# Minibinder mutations against a Xanthobacter cupin protein

The target is the (S)-ureidoglycine aminohydrolase cupin domain-containing protein from Xanthobacter.

Target sequence: MMPMRHRIREAAMTVRSIRFDPRPAVEAASSTTVHEWYQDRTGAFSAGFWASHPCEIAVTYEEDEFCVLIEGTVELTDASGHTETYEAGASFLIPSGFTGTWKSVTAVRKFYVVHLPKAPAAQTSTG

Starting binder: NNEEYLEFFANATKEDLEKLKKELEEKLEELRKTRDPEKMREFREMLRDFIQAIADTLTDPDYDDEEQREDLLKIMSALRALRHEIQQLMAQQ

All structures are computed, and each binding outcome is a prediction from a modelled interface, not a measurement.

## Trial 1: Gln87→Asn

Is binding lower or higher after Gln87→Asn?

Prediction: Essentially the same. The shorter amide loses the hydrogen bond to target Thr60's backbone, while binder Arg80 gains one to target Gln39, possibly compensating. The starting design remains the parent.

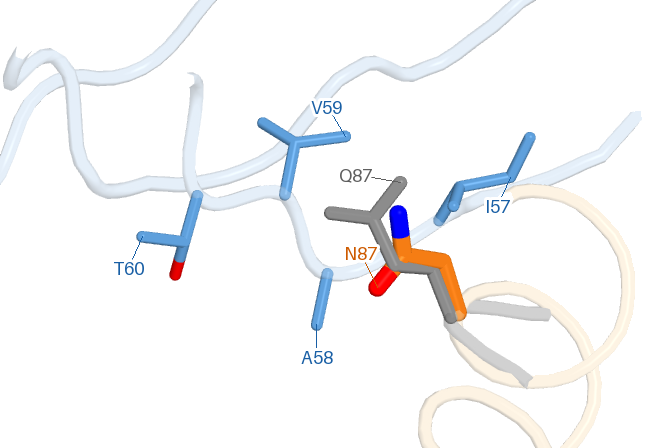
Gln87→Asn near target Ala58 and Thr60, with the old side chain gray, the new one orange and target residues blue. Each close-up shows one of several predicted models, with close polar atoms joined by dashes; the text follows the consensus of the predictions, so the two can differ.

## Trial 2: Arg80→Tyr

Is Arg80→Tyr likely to hurt the interaction?

Prediction: Yes, it likely does. Tyrosine keeps the hydrogen bond to target Gly43's backbone but cannot replace the salt bridge with Glu63. Binder Ser77 also loses its hydrogen bonds, and new ones elsewhere apparently fall short.

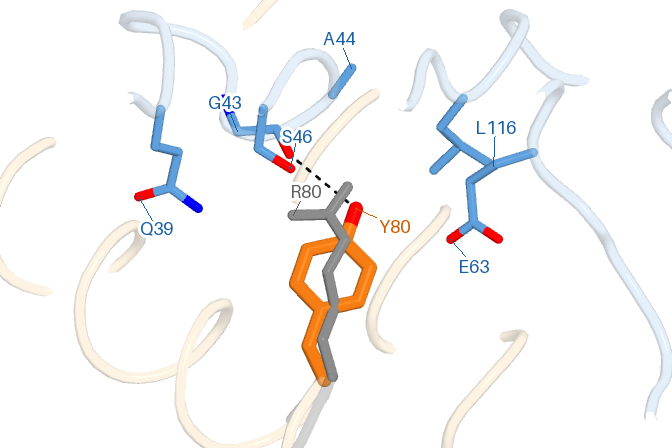
Arg80→Tyr with target Gly43 and Glu63.

## Trial 3: Arg44→Asp

How does Arg44→Asp alter recognition of the target?

Prediction: Recognition is about unchanged. Arginine packs against target Thr60 and forms a salt bridge with Glu62, whereas aspartate makes no lasting contact. That bridge seems dispensable, perhaps because binder Arg83 also pairs with target Glu62.

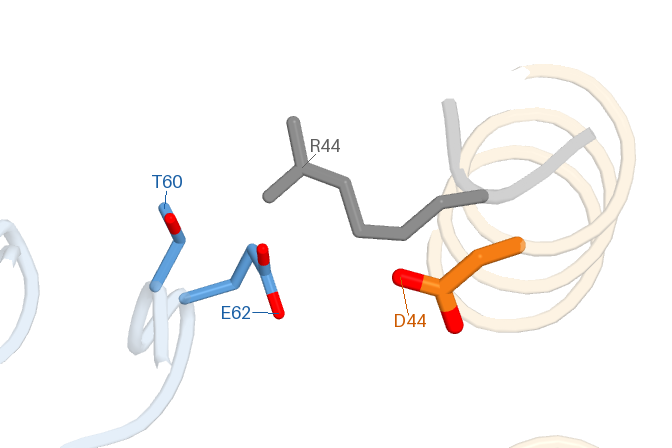
Arg44→Asp with target Thr60 and Glu62.

## Trial 4: Leu73→Gln

Would you keep or drop Leu73→Gln?

Prediction: Drop it; binding suffers. Leucine rests against target Gln39 and Arg41. Glutamine adds hydrogen bonds to target Gln39 and Asp40 but loses the Arg41 packing, suggesting that nonpolar cover matters more here.

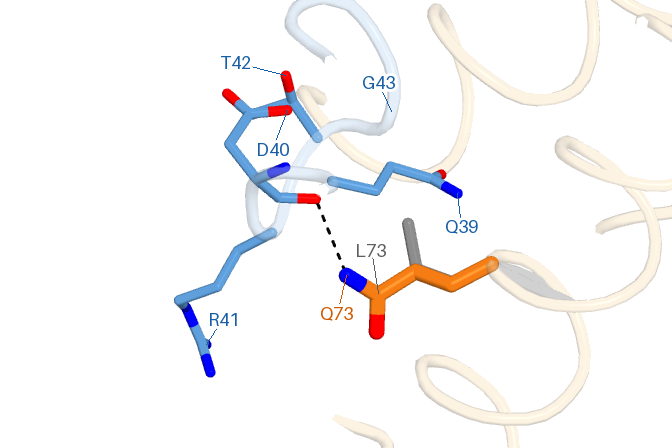
Leu73→Gln with target Gln39, Asp40 and Arg41.

## Trial 5: Ile51→Thr + Glu66→Arg + Arg80→Tyr

Does Ile51→Thr + Glu66→Arg + Arg80→Tyr bind more tightly or loosely than the parent?

Prediction: Far more loosely, with no reliable bound arrangement. In the parent, Ile51 grazes target Leu116, while Glu66 and Arg80 pair with target Arg41 and Glu63. Arg80→Tyr is unfavorable alone, and Arg66 may add repulsion, but the two other mutations' effects cannot be separated.

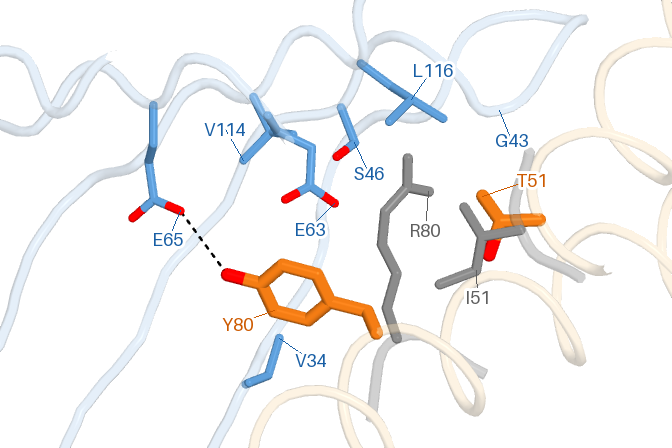
Arg80→Tyr and Ile51→Thr with target Gly43, Glu63 and Leu116.

## Trial 6: Arg69→Lys

Is binding lower or higher after Arg69→Lys?

Prediction: Much lower, and the binder's placement becomes uncertain. Arg69 lies against target Arg41 and hydrogen-bonds to its backbone despite their like charges. Lysine keeps the charge, so arginine's reach and flat guanidinium group probably matter.

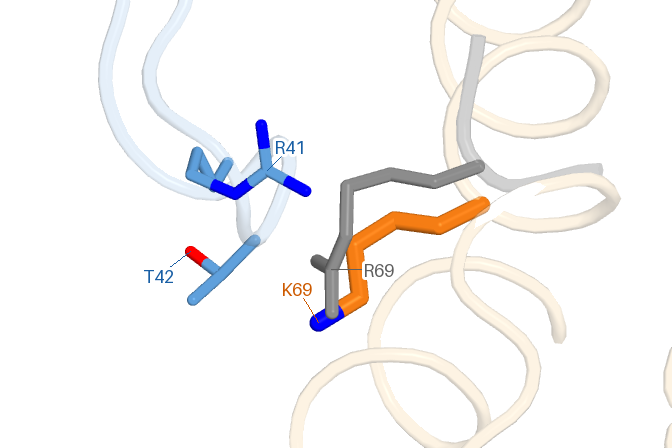
Arg69→Lys with target Arg41 and Thr42.

## Trial 7: Leu58→Glu

Could Leu58→Glu hurt the interaction?

Prediction: Yes, severely; no convincing complex emerges. Leu58, on binder helix 3, packs against Thr42 in a target loop. A carboxylate there would plausibly be costly to shield from water.

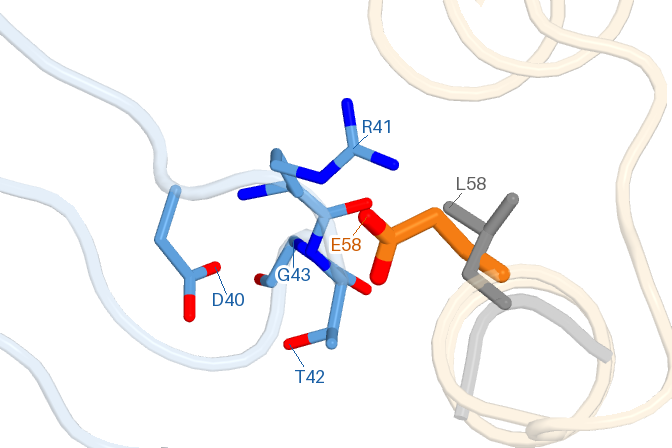
Leu58→Glu, laid onto the parent's pose, with target Arg41 and Thr42.

## Trial 8: Gln52→Glu + Leu58→Val + Leu73→Gln

How does Gln52→Glu + Leu58→Val + Leu73→Gln alter recognition?

Prediction: Recognition worsens sharply, leaving no dependable pose. In the parent, Gln52 touches target Ala119 and both leucines cover the target's Gln39–Thr42 stretch. Weakening that cover may contribute, but only Leu73→Gln has been tested alone.

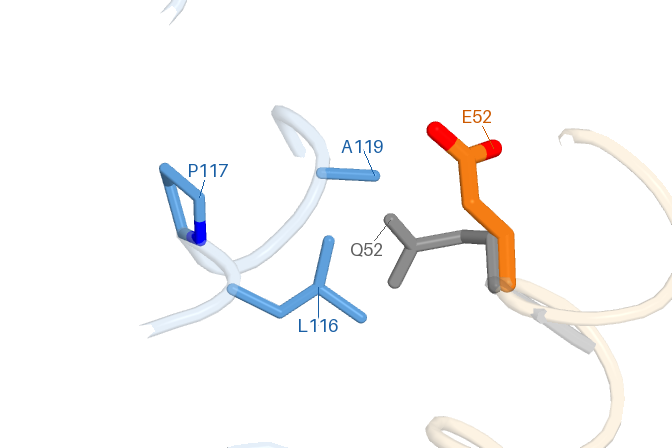
Gln52→Glu, laid onto the parent's pose, with target Leu116 and Ala119.

## Trial 9: Met76→Ser

Would you keep or drop Met76→Ser?

Prediction: Drop it; binding weakens. Methionine packs against target Gly43, whereas serine only grazes Gly43 and Gln39. Glycine has no side chain, so the binder probably must supply the bulk.

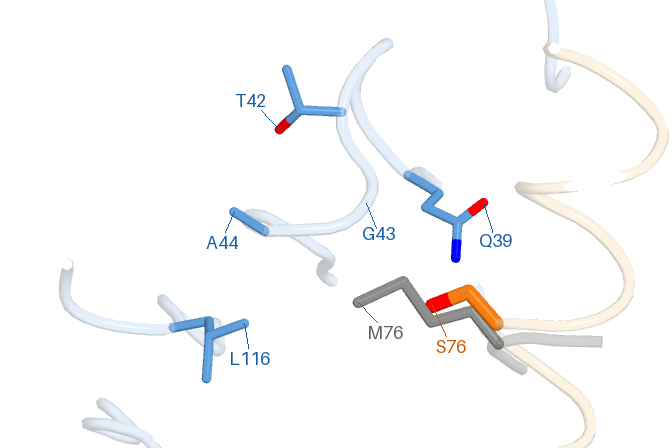
Met76→Ser with target Gln39 and Gly43.

## Trial 10: Ser77→Val

Does Ser77→Val bind more tightly or loosely than the parent?

Prediction: More tightly. Valine gives up serine's hydrogen bonds to target Glu36 and Gln39 and hardly touches either. Binder Gln87 gains packing and a backbone hydrogen bond with target Ala58, so the binder may sit better, though the local contacts do not explain the gain. This variant becomes the parent.

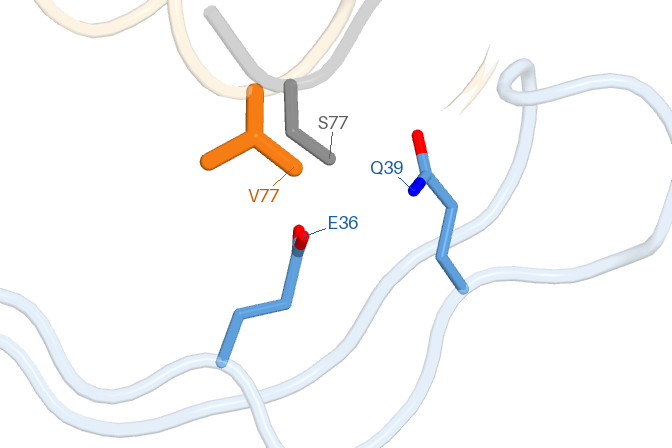
Ser77→Val with target Glu36 and Gln39.

## Trial 11: Arg80→Met

Is binding lower or higher after Arg80→Met?

Prediction: Much lower, with no trustworthy placement. Methionine's side chain can supply neither the salt bridge to target Glu63 nor the hydrogen bond to Gly43's backbone. Tyrosine kept the latter and cost less in the earlier parent, suggesting that both matter.

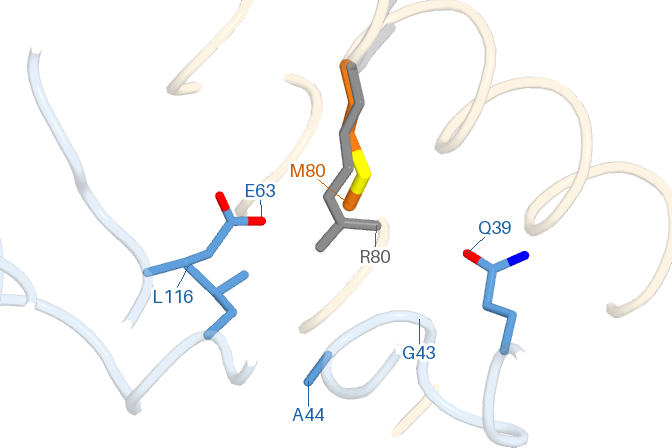
Arg80→Met, laid onto the parent's pose, with target Gly43 and Glu63.

## Trial 12: Arg48→Tyr

Is Arg48→Tyr likely to hurt the interaction?

Prediction: Yes, it likely does. Both side chains pack against target Glu62, but tyrosine removes positive charge beside this acidic residue. That may explain the decline, although contacts also shift elsewhere.

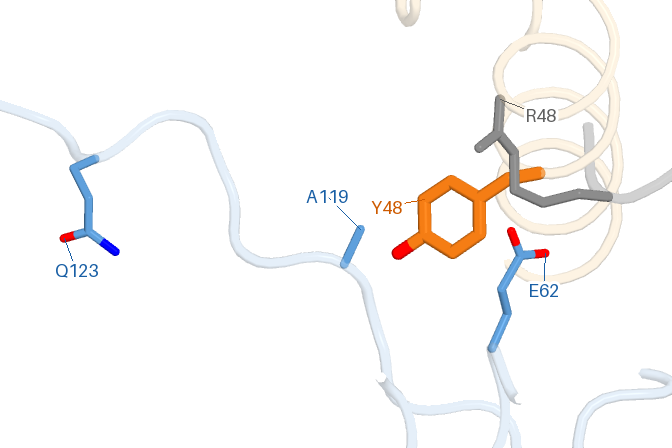
Arg48→Tyr with target Glu62 and Ala119.

## Trial 13: Gln52→Met

How does Gln52→Met alter recognition?

Prediction: Recognition worsens. In this parent, glutamine packs against target Leu116 and Ala119, while methionine keeps only Leu116. Greater hydrophobicity apparently cannot make up for covering less of this loop.

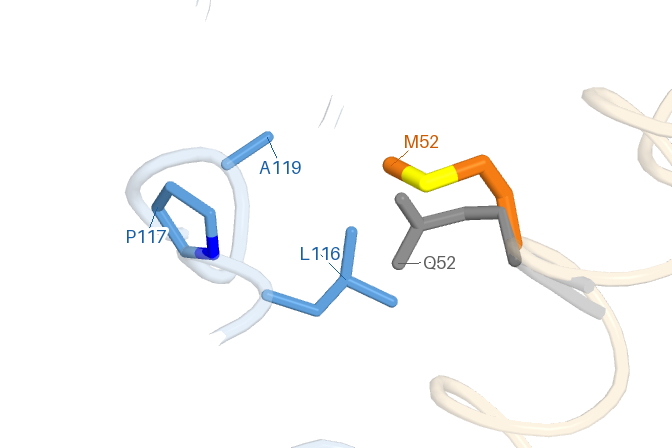
Gln52→Met with target Leu116 and Ala119.

## Trial 14: Ala55→Glu

Would you keep or drop Ala55→Glu?

Prediction: Drop it; binding suffers greatly and the pose becomes unreliable. Alanine lightly touches target Thr42 and Leu116. Glutamate probably forces a charge into a confined, largely nonpolar space near target Glu63.

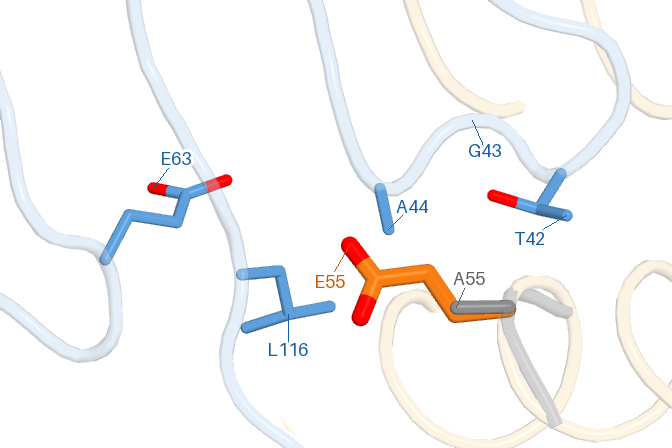
Ala55→Glu, laid onto the parent's pose, with target Thr42, Glu63 and Leu116.

## Trial 15: Lys39→Glu

Does Lys39→Glu bind more tightly or loosely than the parent?

Prediction: Neither; affinity roughly matches. Binder position 39 makes no lasting target contact with either side chain, which likely explains the tolerance. The parent stays.

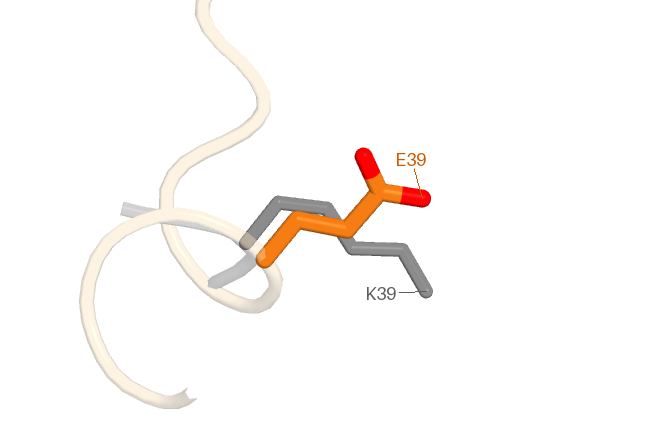
Lys39→Glu, with no target residue close enough to draw.

## Trial 16: Gln52→Tyr

Is binding lower or higher after Gln52→Tyr?

Prediction: Higher. Tyrosine retains the packing against target Leu116 and Ala119 and also reaches Glu62. Its broad ring seems to span a surface that methionine does not. Binder Thr59 and Gln87 gain contacts too, but they also do so with methionine, so those are unlikely to be decisive. This variant becomes the parent.

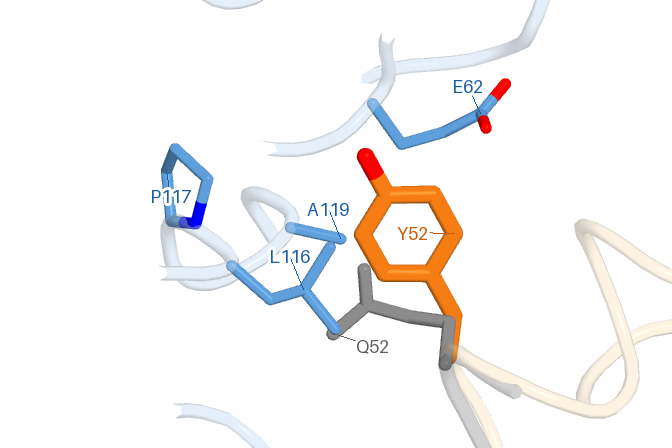
Gln52→Tyr with target Glu62, Leu116 and Ala119.

## Trial 17: Lys33→Glu

Could Lys33→Glu hurt the interaction?

Prediction: No, it probably stays the same. Neither side chain at this position on binder helix 2 engages the target steadily. The parent stays.

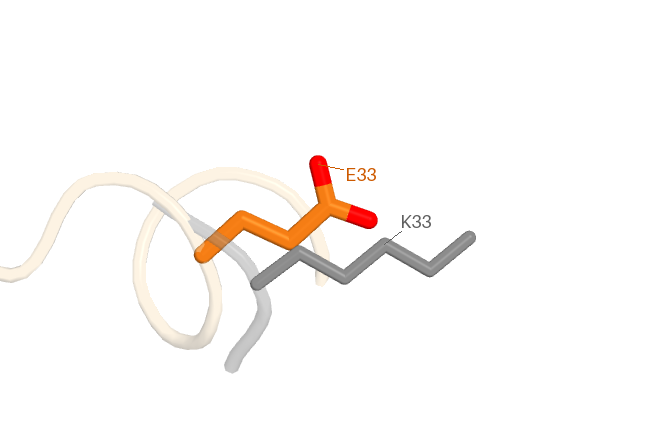
Lys33→Glu, with no target residue close enough to draw.

## Trial 18: Ala55→Val + Gln88→Ile + Ala91→Ser

How does Ala55→Val + Gln88→Ile + Ala91→Ser alter recognition?

Prediction: Recognition improves. Val55 packs against target Gly43, Ala44 and Leu116, plausibly filling space that alanine leaves open without glutamate's charge. Ile88 gives up a hydrogen bond to target Ser31 but keeps the packing on Ile57. Ser91 also stays against target Ile57, trading packing on Glu56 and Ala58 for a hydrogen bond to Ala58's backbone. No mutation can be credited individually, and all three are kept.

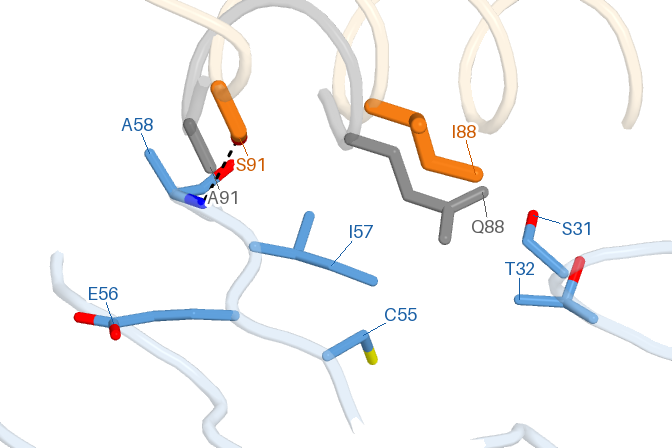
Gln88→Ile and Ala91→Ser with target Ser31, Ile57 and Ala58.

## The final design

The best design carries Gln52→Tyr + Ala55→Val + Ser77→Val + Gln88→Ile + Ala91→Ser. It is predicted to bind far better than the starting design, with a confidently modelled interface.

Final binder: NNEEYLEFFANATKEDLEKLKKELEEKLEELRKTRDPEKMREFREMLRDFIYAIVDTLTDPDYDDEEQREDLLKIMVALRALRHEIQILMSQQ

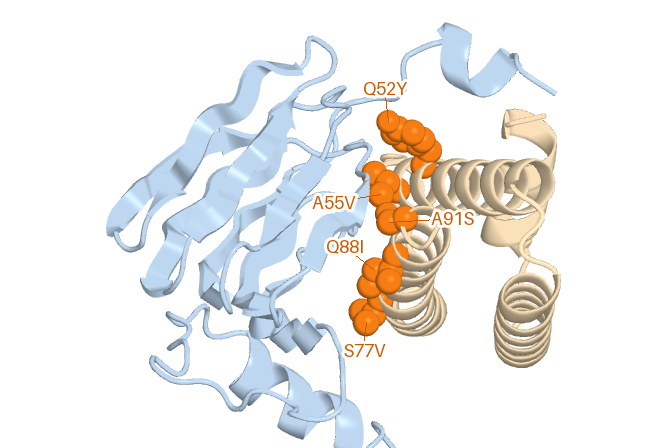
The final complex, with the target pale blue, the binder pale orange and side chains that differ from the start as orange spheres.

## What this target wants from a binder

Binder helices 3 and 4 carry the interface. Around the target's Gln39–Ala44 stretch, the predictions favor nonpolar side chains at binder positions 58, 73 and 76, plus arginine specifically at 69. Binder Glu66 pairs with target Arg41 but is never tested alone.

Facing target Glu62 and Glu63, the predictions favor keeping binder Arg80 and Arg48, while Arg44 appears replaceable. Binder Arg83 bridges to both acids but is untested.

Tyrosine is favored at binder position 52, spanning target Glu62, Leu116 and Ala119, and valine is preferred over serine at 77. Val55, Ile88 and Ser91 are supported as a group. Binder positions 33 and 39 tolerate charge reversal, and 87 tolerates a shorter amide.

The predictions argue most strongly against glutamate at binder positions 55 or 58, lysine at 69 and methionine at 80. They also caution against trading the packing of Leu73 or Met76 for polar side chains.